The target is nickel-responsive regulator 1 from unclassified Candidatus Nanohaloarchaea, possibly just one domain of it.

Target sequence: MSVVSVSLNDKLLEDIDDFMDEQGFSGRSEVMRTAVRALLRDRKEISGLEGTVDAVIIVTHEDEDSGEIDDIQHDYQETIRTQLHNHMDEHKCLEVFMLHGEAEKVKELYNKFQASSKVEQAKIIVP

Starting nanobody binder, numbered sequentially along the chain: DVQLVESGGGLVQPGGSLRLSCAASESIFSDDTMAWYRQGPGEQRELVAVITDEGYTAYADSVKGRFTISRDNAKNMVYLLMSNLRPEDTAVYYCNRLGDEPWGQGTQVTVSS

Here is the predicted structure of the unmutated complex.
């Protein structure tokens, strides 16, 4: 068993504690392990995509971080068929990307959103 | 099986309002992002509005400011309030989970002078 330390902002740590209580997790380590397994499973599920595909990516981010979202998506304009954007409140934005194109481009875009520290959440839906 | 029924469409004059409803037979939608799509005569189906399980919404530019999507998870309902309707909004409107093919028959909205 390996022990590691990570830095989390106070709000995220508070959210982890609230989630732990709501869902009945025995501790922060269990929440963290479950979250990491879910992330790895999501990436494994898309690894088999080939050819031309349709997909939807949903991204949430802070309003002030819109520049990073724009930078990431800039290289994928030919794959993005439709994008919906809205300010949810003073601090959050929702982006919805309807994609059509090469599976490799779809996977690249999703992985870039998932890896960005400015993206609060990224989800992918493959019909 | 989940039953999904769109309703509330009709014939309306430009500038008018309609409220569409999407009823589901189960609570399957409570954790899903829900969407309204539309398909005009001879056109491809387009995404119009979405609402996440947390209540966040987004809209196509062509309808932003005029349409409002909402949900009532206790009743398994999703709504689309359409205001200031234009002839270009004429279409069959469908609801489903975002990303899925529409399951229902849709509801016809016709905007004509």

All structures and outcomes here are computed rather than measured, so real binding may differ.

## Mutant 1: positions 53 and 56

Are the binder mutations D53E and Y56H bad news for binding?

Prediction: No, the news is neutral, and the starting design remains the baseline. In the binder's CDR2 loop, Asp53 only grazes target Lys123, while the longer Glu53 forms a salt bridge with it. His56 still packs against target Met88 but loses the tyrosine's hydrogen bond to target Lys92. Gain and loss may cancel.

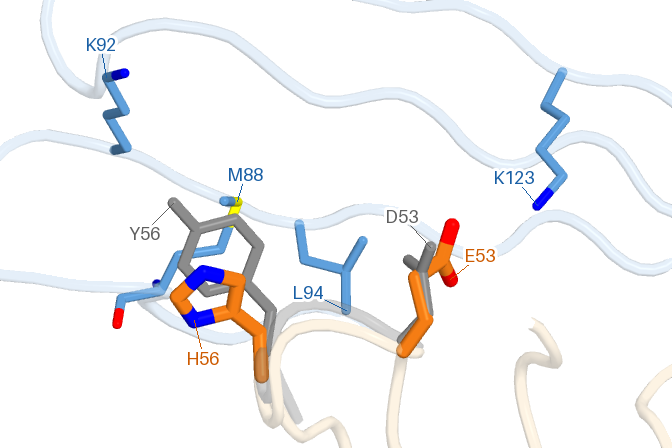
Y56H and D53E beside target Met88, Lys92, Leu94 and Lys123, with old side chains gray, new ones orange and target residues blue. Each close-up shows one of several predicted models, with close polar atoms joined by dashes; only those that persist from model to model count as bonds in the text.

## Mutant 2: positions 50 and 52

Can you tell me whether V50H with T52A affects binding?

Prediction: It seems to: binding weakens sharply, and no reliable pose emerges. Baseline Val50, in CDR2, brushes target Leu84, Leu94 and Val96, and Thr52 packs against that same Leu94. A polar histidine may suit this hydrophobic strand surface poorly, and alanine offers less to pack with.

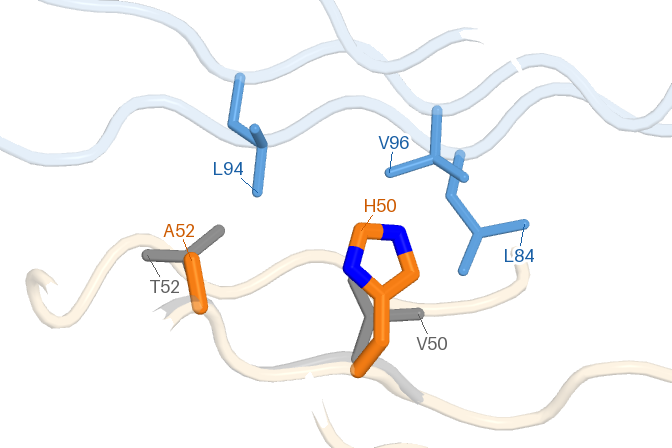
V50H and T52A, laid onto the baseline pose, near target Leu84, Leu94 and Val96.

## Mutant 3: positions 56 and 59

Is there any binding benefit from Y56V with Y59W?

Prediction: None. The pair is a liability, and its placement is uncertain. Valine cannot make Tyr56's hydrogen bond to target Lys92 and has less reach toward Met88. Tryptophan adds bulk where CDR2's Tyr59 lightly touches target Leu84 and Asn86. Either could be responsible.

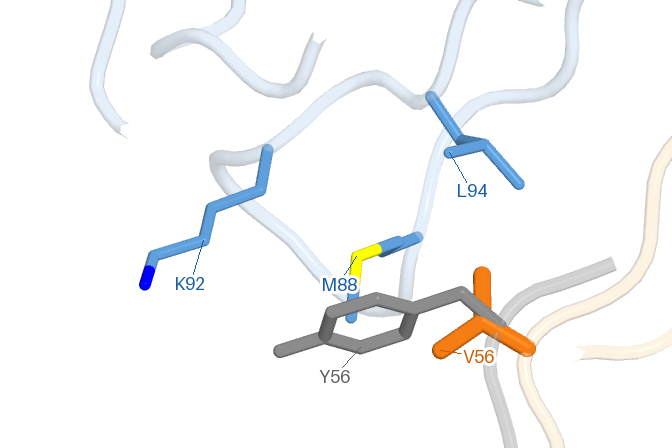
Y56V near target Met88, Lys92 and Leu94.

## Mutant 4: positions 57 and 98

Do T57H and L98N make a gain-of-affinity pair?

Prediction: No, affinity falls steeply, with no dependable pose. Baseline Thr57 in CDR2 hydrogen-bonds to target Asn86 through backbone and side chain, and Leu98 in CDR3 rests on target Val56, Ile58 and Ile125. Histidine may disrupt the first contact, while asparagine brings a polar amide to a greasy patch.

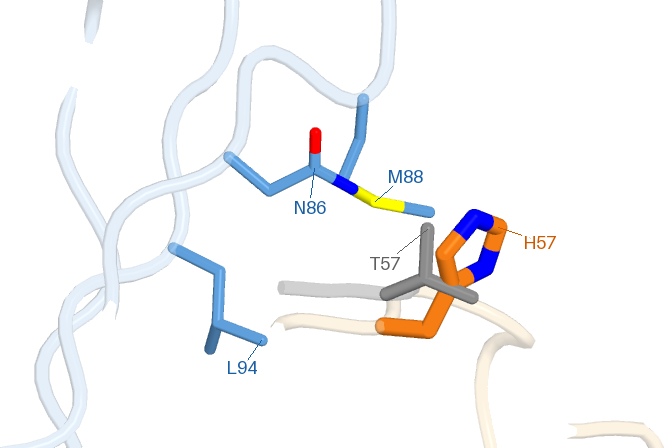
T57H near target Asn86, Met88 and Leu94.

## Mutant 5: positions 56 and 58

Does Y56V with A58M spell trouble for binding?

Prediction: Yes, binding suffers badly, and the model cannot settle on a pose. Tyr56's contacts with target Met88 and Lys92 are again at stake. Meanwhile CDR2's little Ala58 already lies against target Leu84, so methionine may simply have no room.

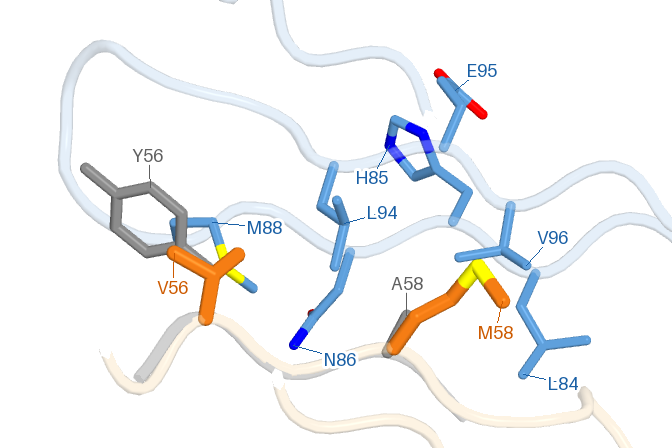
Y56V and A58M, laid onto the baseline pose, near target Leu84, Met88, Leu94 and Val96.

## Mutant 6: positions 52 and 56

Does T52L with Y56H affect how the binder holds the target?

Prediction: It seems to: binding improves, and this becomes the baseline. Leu52 keeps threonine's contact with target Leu94 using a larger, wholly nonpolar side chain, plausibly a better match. His56 stays on target Met88 without the Lys92 bond.

Elsewhere, binder Val50 settles on target Leu84, Ala58 on His85, and Tyr59 forms a backbone-to-backbone hydrogen bond with His85. Binder Thr33 and Leu47 lose their packing on target Ile58 and Met98, respectively.

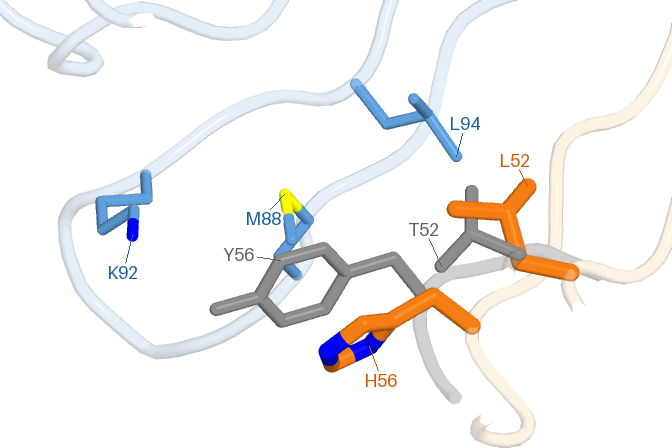
Y56H and T52L near target Met88, Lys92 and Leu94.

## Mutant 7: positions 56 and 59

Does binding gain anything from H56A and Y59F?

Prediction: No, binding weakens. Ala56 still touches target Met88, though it has less surface to offer, and binder Leu47 regains target Met98. Phe59 loses the backbone bond to target His85 and only skims that strand. That bond does not use tyrosine's hydroxyl, so the loss probably reflects a shift in seating.

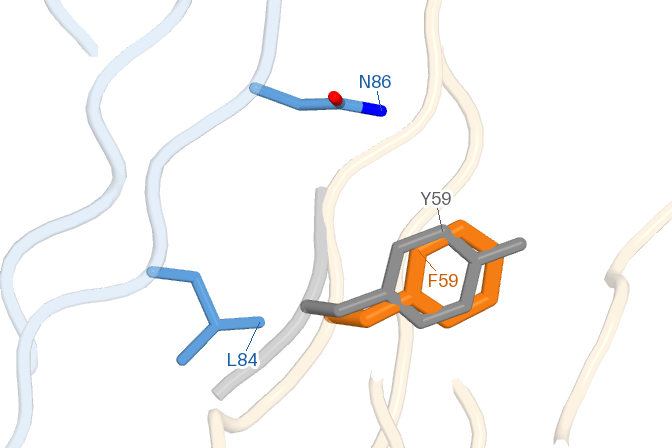
Y59F near target Leu84 and Asn86.

## Mutant 8: positions 52 and 59

Does L52Y with Y59W raise affinity?

Prediction: No, it greatly reduces affinity and leaves no trustworthy pose. In the baseline, Leu52 lies on target Leu94 and Tyr59 pairs its backbone with target His85. Both replacements are bulkier, and either might push CDR2 away from the strands.

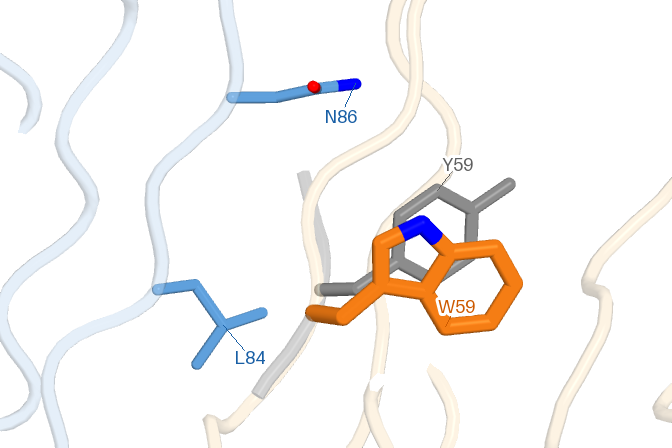
Y59W near target Leu84 and Asn86.

## Mutant 9: positions 98 and 99

Are L98F and G99S bad news for binding?

Prediction: Yes, very bad, and the pose is unresolved. Leu98 fits against target Val56, Ile58 and Ile125, where a rigid ring may be too large. Gly99 just brushes target Val56, Ile125 and Pro127, nonpolar neighbors with little to offer a serine hydroxyl.

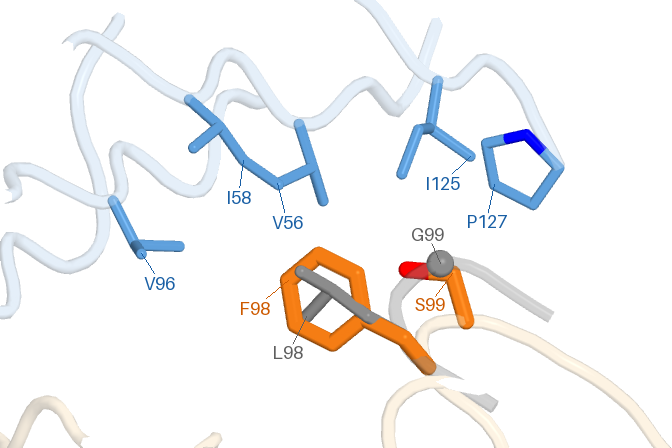
L98F and G99S near target Val56, Ile58, Ile125 and Pro127.

## Mutant 10: positions 53 and 98

Can you tell whether D53E with L98V changes binding?

Prediction: It appears to: binding strengthens, giving a new baseline. Neither Asp53 nor Glu53 holds a steady contact here. Val98 keeps target Val56 and Ile125 but gives up Ile58, while binder Leu47 gains target Met98 and Val50 gains target Val96. The shorter side chain may let the surfaces close up, although the two mutations are not tested separately.

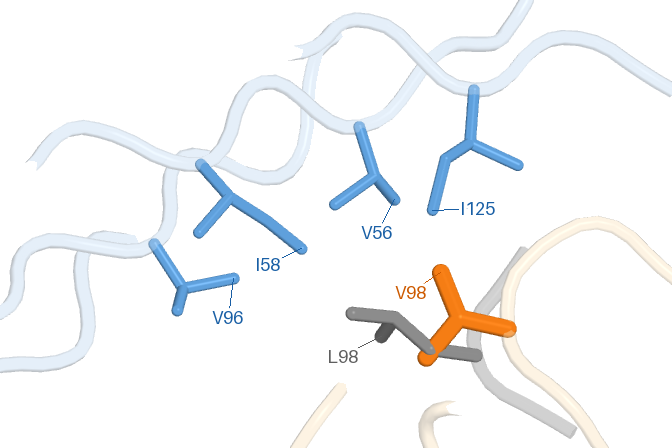
L98V near target Val56, Ile58, Val96 and Ile125.

## Mutant 11: positions 57 and 58

Any benefit to binding from T57A and A58I?

Prediction: None. They are a severe liability, and no credible pose remains. Alanine removes the Thr57 hydroxyl that bonds to target Asn86. Ala58 is by now nestled among target Leu84, His85 and Leu94, a space that branched isoleucine probably overfills.

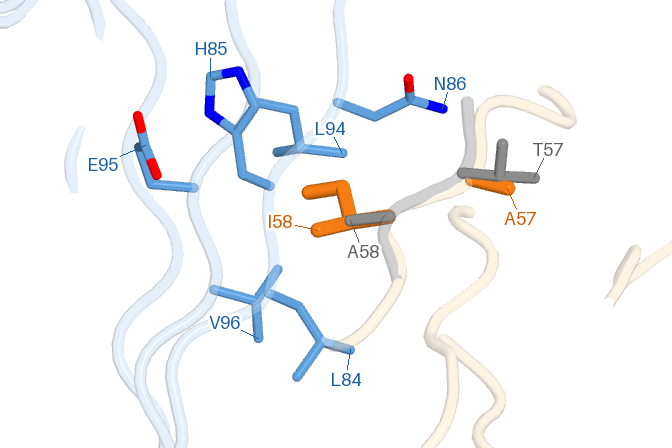
A58I and T57A, laid onto the baseline pose, near target Leu84, His85, Asn86 and Leu94.

## Mutant 12: positions 33 and 54

Is T33I with E54S a gain-of-affinity combination?

Prediction: Yes, affinity improves, and both mutations join the baseline. In CDR1, Thr33 barely reaches target Ile58, and Ile33 makes similarly faint contact with Ile58, Lys123 and Ile125. Binder position 54, in CDR2, has no lasting contact as glutamate or serine. These contacts do not really explain the gain.

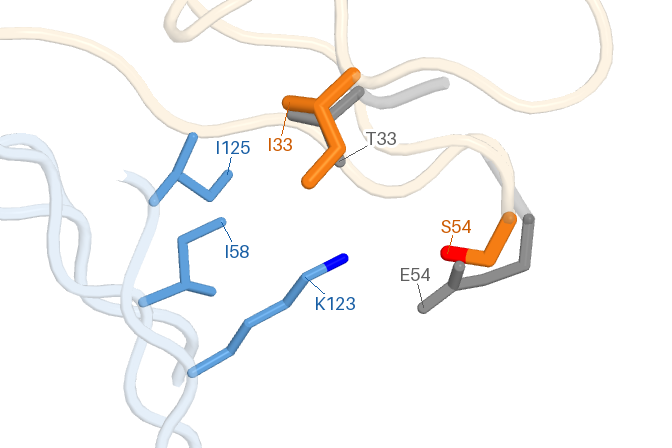
T33I and E54S with target Ile58, Lys123 and Ile125.

## Mutant 13: positions 99 and 100

Will G99L with D100E hurt binding?

Prediction: No, good news: binding rises, and this is the new baseline. Gly99 hardly touches target Ile125 and Pro127, whereas Leu99 packs against Asp54, Ala55, Val56, Met98 and the tail from Ile125 to Pro127. Binder position 100 has no steady contact either way, so filling this largely nonpolar site is the likelier cause, though it is not isolated.

Binder Tyr37 also gains target Met98, and Glu53 forms a salt bridge with target Lys123, while Val98 lets go of target Ile125.

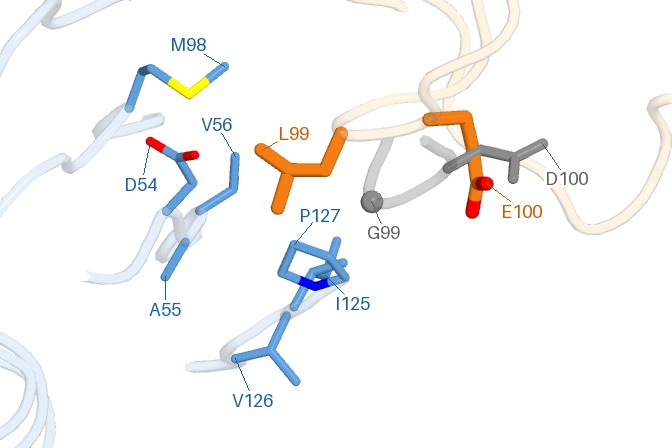
G99L and D100E with target Asp54 to Val56, Met98 and Ile125 to Pro127.

## Mutant 14: positions 52 and 98

Do L52F and V98E make a difference to binding?

Prediction: They seem to: binding drops drastically, with no convincing pose. Baseline Leu52 now packs against both target Ile58 and Leu94, where phenylalanine may be too broad. Glutamate places a charge where Val98 meets target Val56, and burying an unpaired charge is usually costly.

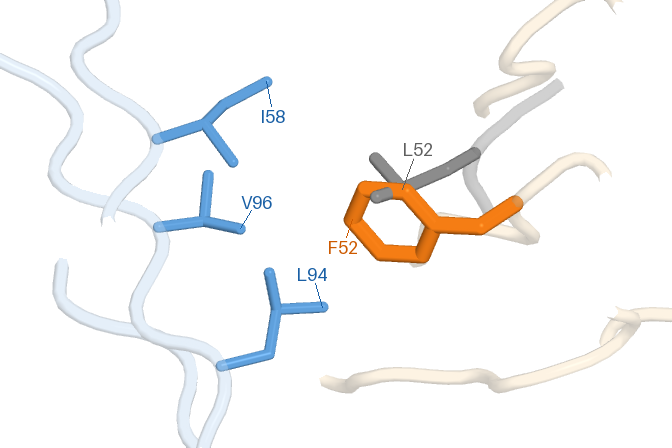
L52F near target Ile58, Leu94 and Val96.

## Mutant 15: positions 56 and 99

Would binding benefit from H56R and L99V?

Prediction: No, they are a major liability. Arg56 packs on target Met88 as histidine does, but adds length and positive charge. The shorter Val99 loses target Asp54 and Met98. Binder Val98 recovers target Ile125, yet the salt bridge from Glu53 to target Lys123 disappears. An underfilled site at position 99 may be part of the cost.

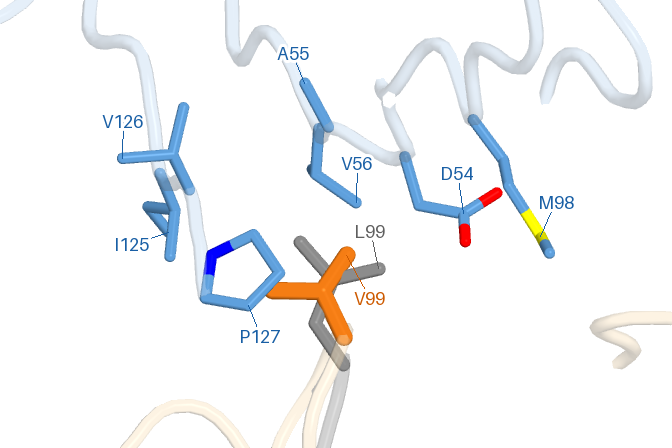
L99V near target Asp54 to Val56, Met98 and Ile125 to Pro127.

## Mutant 16: positions 57 and 99

Is affinity higher with T57S and L99I?

Prediction: No, it is lower. Ser57 keeps the backbone bond to target Asn86 but loses the side-chain one, despite having a hydroxyl. Ile99 matches leucine in size yet misses target Met98 and Val126. Both isoleucine and valine branch close to the backbone, which may keep them from reaching Met98.

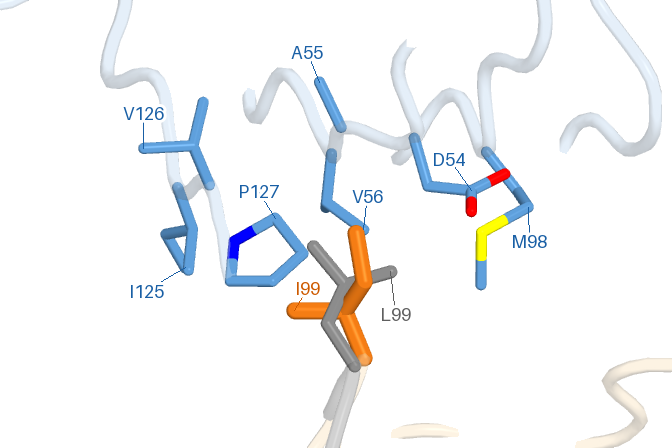
L99I near target Asp54 to Val56, Met98 and Ile125 to Pro127.

## Mutant 17: positions 52 and 58

Is L52Y with A58Y bad news for binding?

Prediction: Yes, binding suffers heavily, and the pose cannot be trusted. Leu52 sits on target Ile58 and Leu94, and Ala58 against Leu84, His85 and Leu94. Tyrosines probably crowd this shared surface, in keeping with the other mutants that put a ring at 52 or enlarge 58.

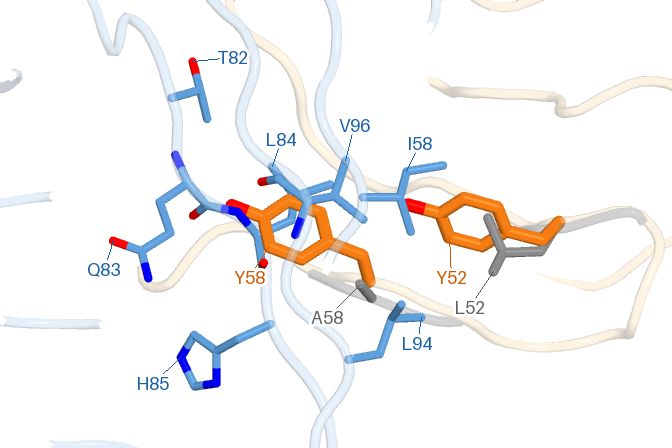
L52Y and A58Y, laid onto the baseline pose, near target Ile58, Leu84, His85 and Leu94.

## Mutant 18: positions 52 and 98

Can you tell me whether L52N with V98L alters binding?

Prediction: It seems to: binding becomes much weaker. Polar Asn52 loses target Ile58 and only grazes Leu94, while Leu98 touches target Val56 as valine does. Binder Val50 loses target Val96, and Leu99 loses target Asp54 and Met98. Earlier baselines carry Leu98, making asparagine the likelier culprit, but leucine could also crowd its new neighbor, Leu99.

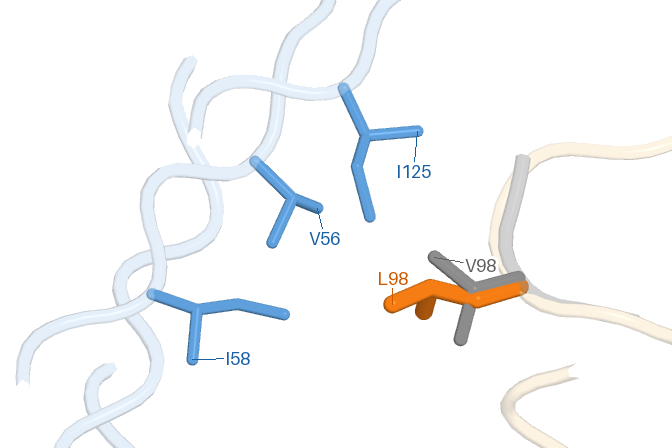
V98L, with the old binder laid onto the new pose, near target Val56, Ile58 and Ile125.

## What the target asks of a binder

Mutant 13 is the best overall, carrying T33I, T52L, D53E, E54S, Y56H, L98V, G99L and D100E. It is predicted to bind far better than the starting design, with a confidently modelled interface.

Final sequence: DVQLVESGGGLVQPGGSLRLSCAASESIFSDDIMAWYRQGPGEQRELVAVILESGHTAYADSVKGRFTISRDNAKNMVYLLMSNLRPEDTAVYYCNRVLEEPWGQGTQVTVSS

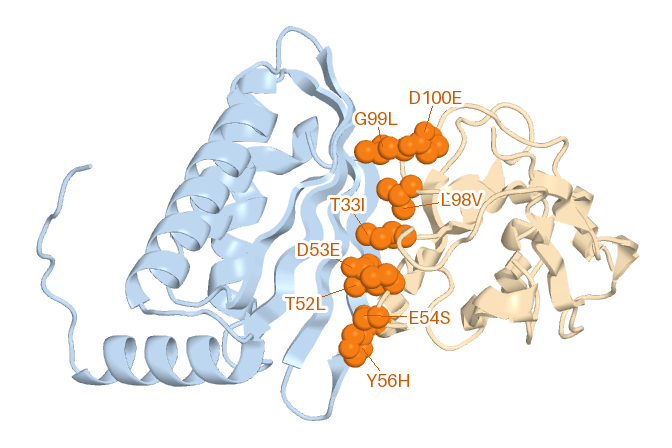
The final complex, with the target pale blue, the binder pale orange and side chains that differ from the start as orange spheres.

The predictions favor closely fitted aliphatic side chains over the target's hydrophobic strands. That means binder Leu52 on target Ile58 and Leu94, Val50 on Leu84 and Val96, Val98 on Val56, and Leu99 between Val56, Met98 and the tail. Binder Ile33 adds packing on target Ile125, and framework Tyr37 and Leu47 cover target Met98.

Along target residues 84 to 88, they favor a tiny Ala58, His56 against Met88, Thr57 bonding to Asn86, and Tyr59 pairing its backbone with His85. Binder Asp61 and Lys64 also bond to His85, while Glu53 meets target Lys123 and Gln44 meets target Arg81.

Because mutations come in pairs, individual blame remains an inference. Still, the predictions disfavor enlarging binder position 58, aromatic rings at 52 or 98, polar or charged groups at 50, 52 or 98, replacing Thr57 or Tyr59, and trading Leu99 for valine or isoleucine.